# Side-chain changes in a minibinder against L-threonylcarbamoyladenylate synthase

The site on this L-threonylcarbamoyladenylate synthase, from the Terrabacteria group, mixes exposed nonpolar side chains with lysines and arginines across loops and strands. A binder has to cover the former without leaving the latter short of water or polar partners. The starting design was a 73-residue helical minibinder. All structures and binding outcomes here were predicted in silico, not measured.

Target sequence: MLICQNSEINVLVDLLRKDEVVAVPTDTVFGVCARYDHIQAQENLRDLKKRPETKAFPIMCADMEQVLQICEMCEEEKRVMNQFMPGPLTMILKKKKGVPSFVNGGKDTIAIRLATSPILAEMIGKLGVPVYMTSANVSGEPAALTVEDVPGVKAALAGKVEFAQASTIVFYGEAGWKVLRQGPILLQQIQEATSKGKKD

Starting binder: GPYSLPYYREKLAYYEERLEAIRQEYREAEANGASEAVLDAIFDRYLELYARYQIIVEEEDDFLFDHYEELEQ

Each candidate was compared with the baseline, the best design up to that point. Mutations always refer to the binder.

## 1. Q73N

Q73N left predicted binding essentially unchanged. The binder's terminal glutamine had no stable contact, and the shorter asparagine only grazed target Lys178. The starting design remained the baseline.

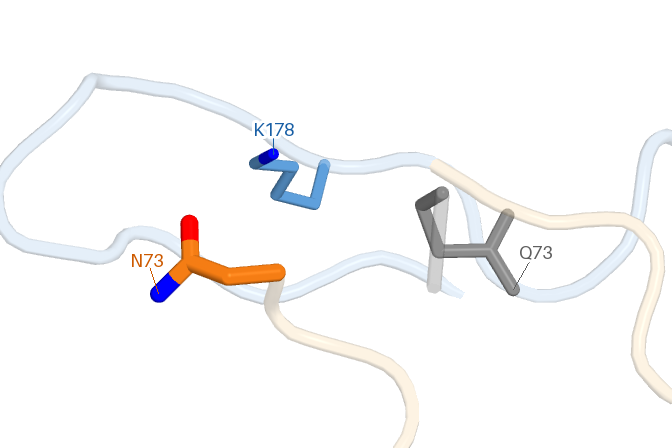
Q73N near target Lys178, with the old binder overlaid on the new pose; in close-ups the old side chain is gray, the new one orange and target residues blue. These views use one predicted model apiece and draw its polar contacts as dashes; the text goes by what most predictions agree on, which may be fewer bonds.

## 2. R9H

The calculation was indifferent to R9H, which was not kept. Neither arginine nor histidine at this first-helix position engaged the target consistently.

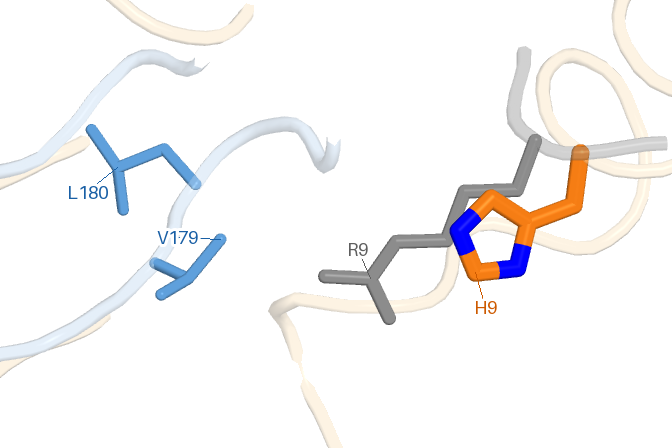
R9H with target Val179 and Leu180.

## 3. Y46W

Y46W was predicted to improve binding and entered the baseline. In the second helix, tyrosine had packed against target Phe163 and hydrogen-bonded to the Ala164 backbone. Tryptophan gave up that bond but packed against both residues, suggesting that a broader ring suited this nonpolar loop. Binder Ala51 also reached target Leu145, and binder Glu58 gained a hydrogen bond to target Thr134.

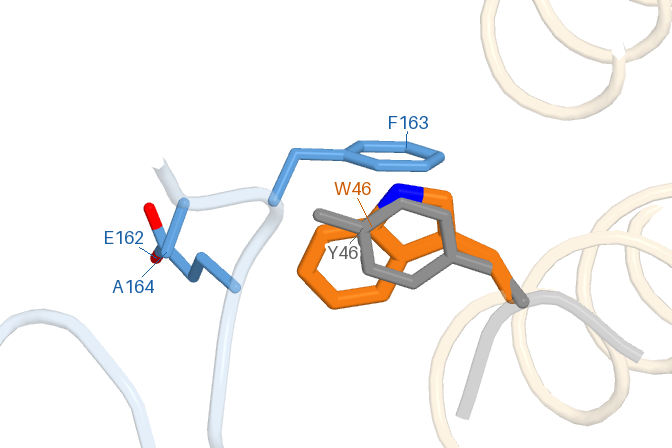
Y46W with target Glu162, Phe163 and Ala164.

## 4. D66E

D66E made no appreciable computed difference and was dropped. Both acids formed a salt bridge from the second helix to target Lys107, whose flexible side chain could presumably accommodate either length.

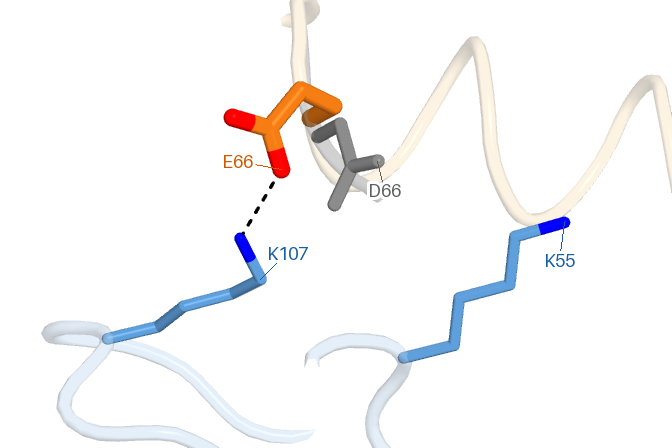
D66E with target Lys55 and Lys107.

## 5. E60D

E60D gave a better predicted binder and was carried forward. Aspartate preserved the second-helix salt bridge to target Arg181 but lost glutamate's packing against it. The shorter acid may have let the helices settle differently: binder Tyr3 gained contact with target Val179 and Leu180, and binder Arg23 hydrogen-bonded to the target's Ala164 backbone. Other contacts disappeared, including that of binder Ala51 with target Leu145, so the cause was uncertain.

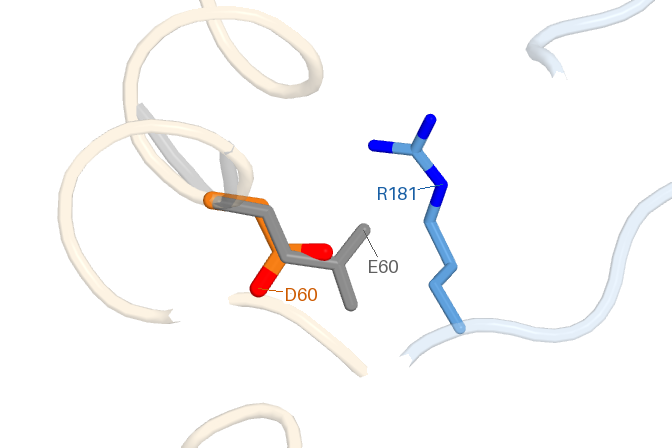
E60D with target Arg181.

## 6. L12F/L47F/D60M

The combination L12F/L47F/D60M was computed to be about neutral and was not adopted. In the first helix, Phe12 packed against target Ala166 and Arg181, where leucine had only brushed the arginine. Binder Phe47 retained target Leu145 but lost Val161, while binder Met60 replaced the Arg181 salt bridge with packing. Gains and losses may have canceled, but the individual effects could not be separated.

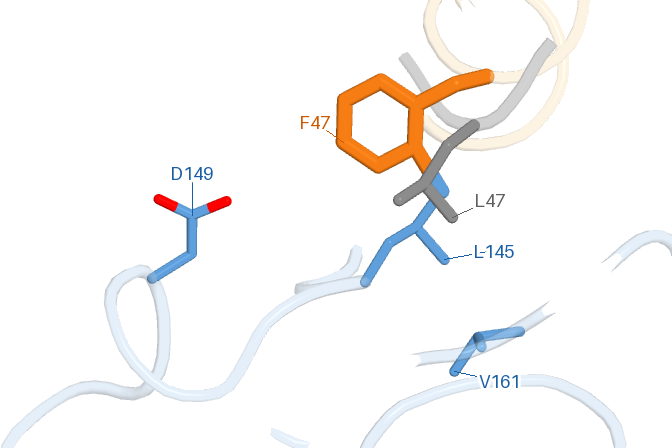
L47F with target Leu145, Asp149 and Val161.

## 7. D66E

On the updated baseline, D66E again had little predicted effect and was set aside. Glutamate kept the salt bridge to target Lys107 without aspartate's additional packing, and binder Glu58 lost its bridge to target Arg51.

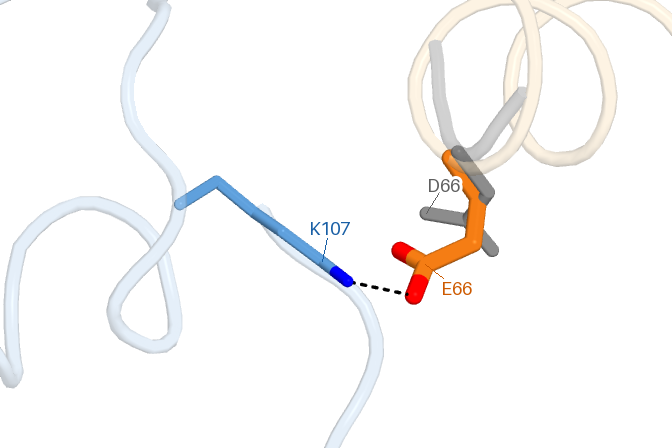
D66E with target Lys107.

## 8. Y3E/R23K/E72P

Y3E/R23K/E72P was favored by the calculation and became the baseline, although each mutated position gave something up. Binder Glu3 lacked tyrosine's contacts with target Val179 and Leu180. Binder Lys23 still lay against target Phe163 but lost the hydrogen bond to Ala164. In the terminal loop, Pro72 merely skimmed target Lys178, whereas glutamate had packed against Phe171.

Elsewhere, binder Ala51 gained a backbone-to-backbone hydrogen bond with target Ala143, and binder Phe65 moved from target Thr90 and Ala111 toward Lys107 and Thr109. This adjustment might explain the gain, but no single mutation could be credited.

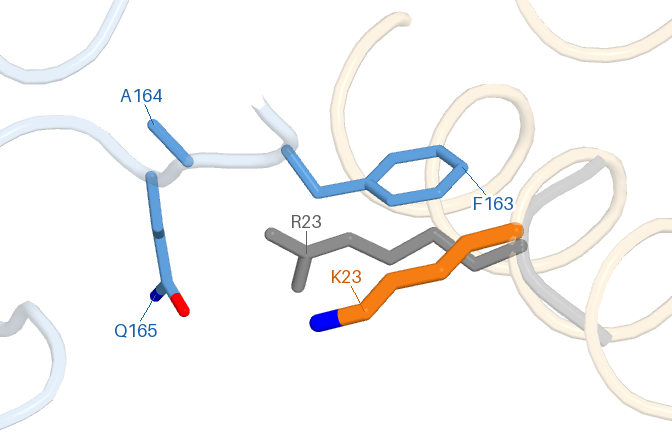
R23K with target Phe163, Ala164 and Gln165.

## 9. Q73N

Revisiting Q73N produced an equivalent predicted binder, so the baseline stood. Asparagine packed against target Lys178, where glutamine had lightly touched both Trp177 and Lys178. A firmer contact at the chain end apparently counted for little.

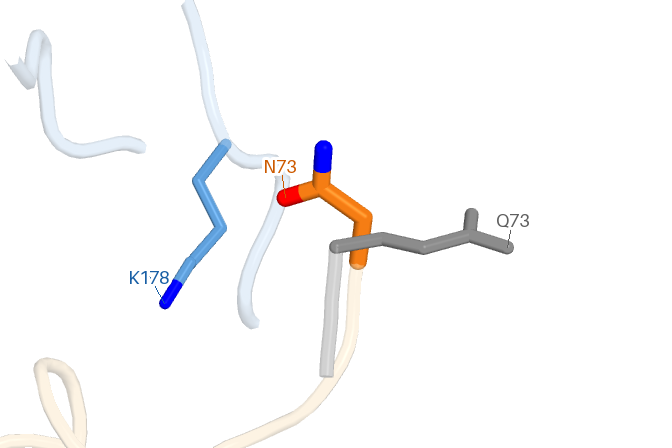
Q73N with target Lys178.

## 10. K23Y

K23Y was expected neither to help nor to hurt and was not retained. Tyrosine rested against target Phe163, as lysine had. The lysine's hydrocarbon stem may already have provided enough cover.

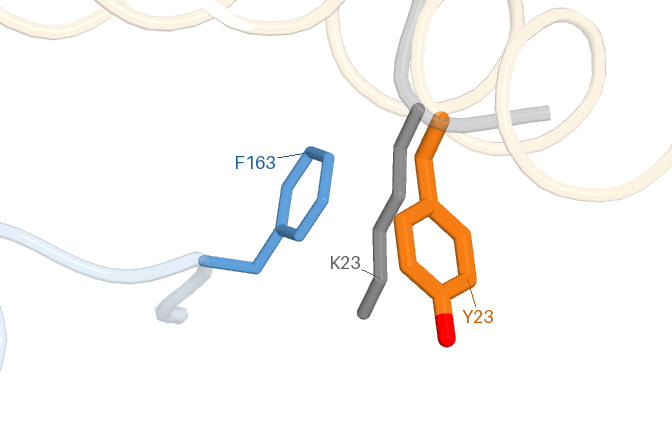
K23Y with target Phe163.

## 11. Y68W

Y68W was predicted to impair binding and was rejected. Near the end of the second helix, tyrosine had packed against target Ile92, Thr109, Phe171 and Leu180, with a hydrogen bond to Thr109 and another from its backbone to Lys178. Tryptophan lost both bonds and the Thr109 packing. Nearby binder Phe65 also lost target Lys107, Thr109 and Ile110. The bulkier ring probably fitted poorly among these strands.

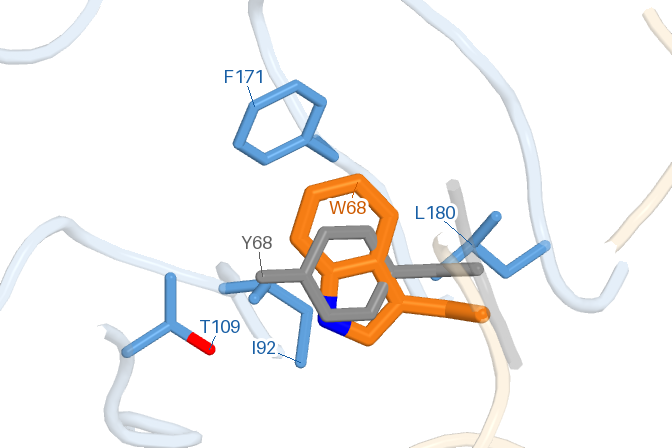
Y68W with target Ile92, Thr109, Phe171 and Leu180.

## 12. D61F

Predicted binding was about the same with D61F, and the baseline was kept. The mutation exchanged a second-helix salt bridge to target Arg181 for packing against target Pro58 and Ala111. The new nonpolar contact may have offset the lost charge pair, particularly with binder Asp60 still available to the arginine.

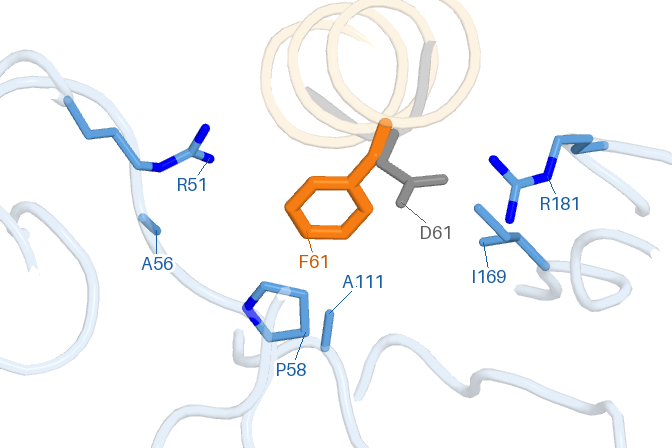
D61F with target Pro58, Ala111 and Arg181.

## 13. F65Y

F65Y was neither favored nor disfavored by the calculation and was not carried forward. Both rings packed against target Ile92, Lys107, Thr109 and Ile110. Tyrosine added a hydrogen bond to the Thr109 backbone, which perhaps only repaid the cost of removing water from its hydroxyl.

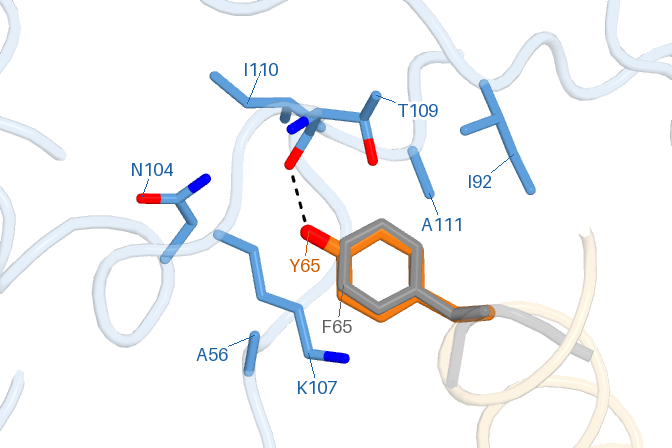
F65Y with target Ile92, Lys107, Thr109 and Ile110.

## 14. L47F

Alone, L47F was computed to be unfavorable and was discarded. Phenylalanine kept leucine's contacts from the second helix to target Leu145 and Val161 and added Ala143 and Ala144. However, binder Ala51 lost its backbone hydrogen bond to target Ala143, and binder Phe65 left target Lys107 and Thr109. The ring may have disturbed the seating of the helix. In candidate 6, accompanying mutations or the different baseline could have masked this cost.

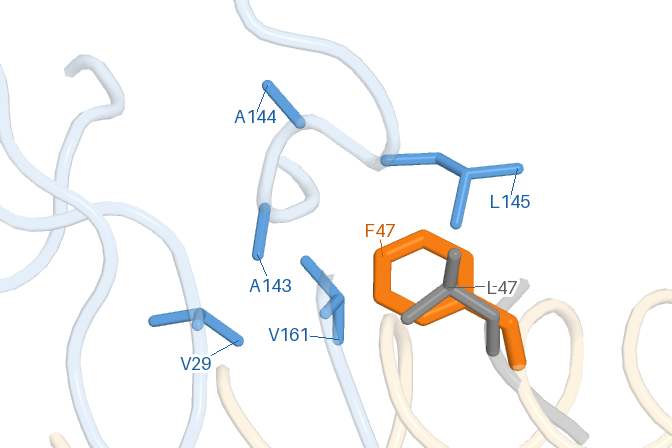
L47F with target Ala143, Ala144, Leu145 and Val161.

## 15. Y68D

Y68D yielded a poorer predicted binder and was not kept. Aspartate still hydrogen-bonded to target Thr109, but it abandoned Ile92, Phe171, Leu180 and the bond to Lys178. It lay instead against target Lys107 and the like-charged Asp108, and the binder's pose shifted. Together with Y68W, this suggested that the site needed tyrosine's particular combination of ring size and hydrogen bonding.

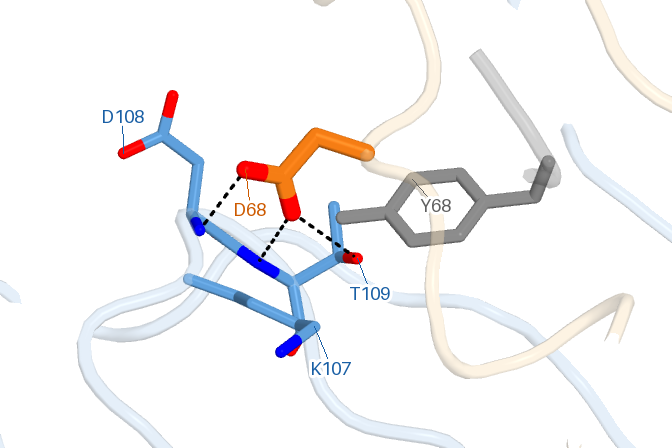
Y68D with target Lys107, Asp108 and Thr109, the old binder overlaid on the new pose.

## 16. V57I

V57I brought no clear change in predicted binding and was not adopted. Isoleucine retained valine's contact from the second helix to target Ala166 and also reached Arg181. The extra carbon appeared to be tolerated without benefit.

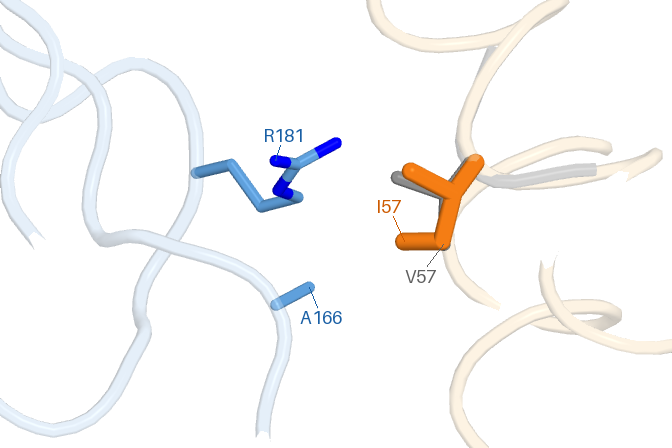
V57I with target Ala166 and Arg181.

## The final design and what the predictions favored

The best design was candidate 8, carrying Y3E/R23K/Y46W/E60D/E72P. It was a far better predicted binder than the starting design, and its interface was modelled with confidence.

Final binder: GPESLPYYREKLAYYEERLEAIKQEYREAEANGASEAVLDAIFDRWLELYARYQIIVEEDDDFLFDHYEELPQ

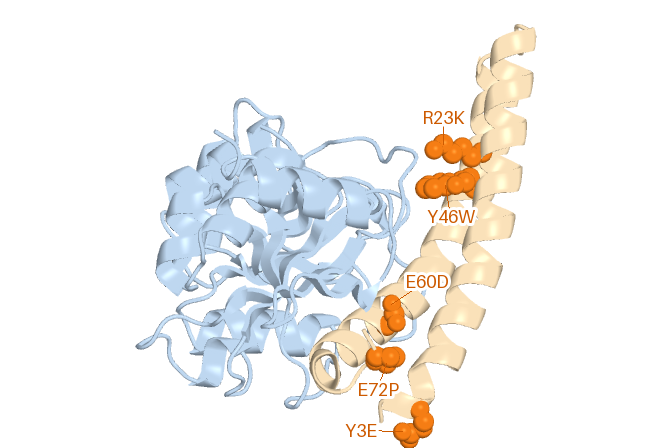
The final complex, with the target pale blue, the binder pale orange and side chains that differ from the start as orange spheres.

The predictions favored an interface carried mainly by the binder's second helix, with aromatic groups toward both ends. At one end, binder Tyr26, Phe43 and Trp46 covered target Phe163; tryptophan was preferred to tyrosine at 46, while position 23 accepted lysine or tyrosine. At the other, target Ile92 and Thr109 were best served by tyrosine at binder position 68 and either phenylalanine or tyrosine at 65.

Between them, the favored design kept leucine at 47 and Ala51 close against the target's Ala143 loop. Binder acids at 58, 60, 61, 62 and 66 met target Lys49, Arg51, Lys55, Lys107 and Arg181. Aspartate was preferred to glutamate at 60, either served at 66, and 61 also tolerated phenylalanine.

The calculation argued against tryptophan or aspartate at 68 and against phenylalanine alone at 47. Added contacts at 57, 65 and 73 brought no predicted benefit, so extra bulk or hydrogen bonding was best judged by its effect on the whole interface.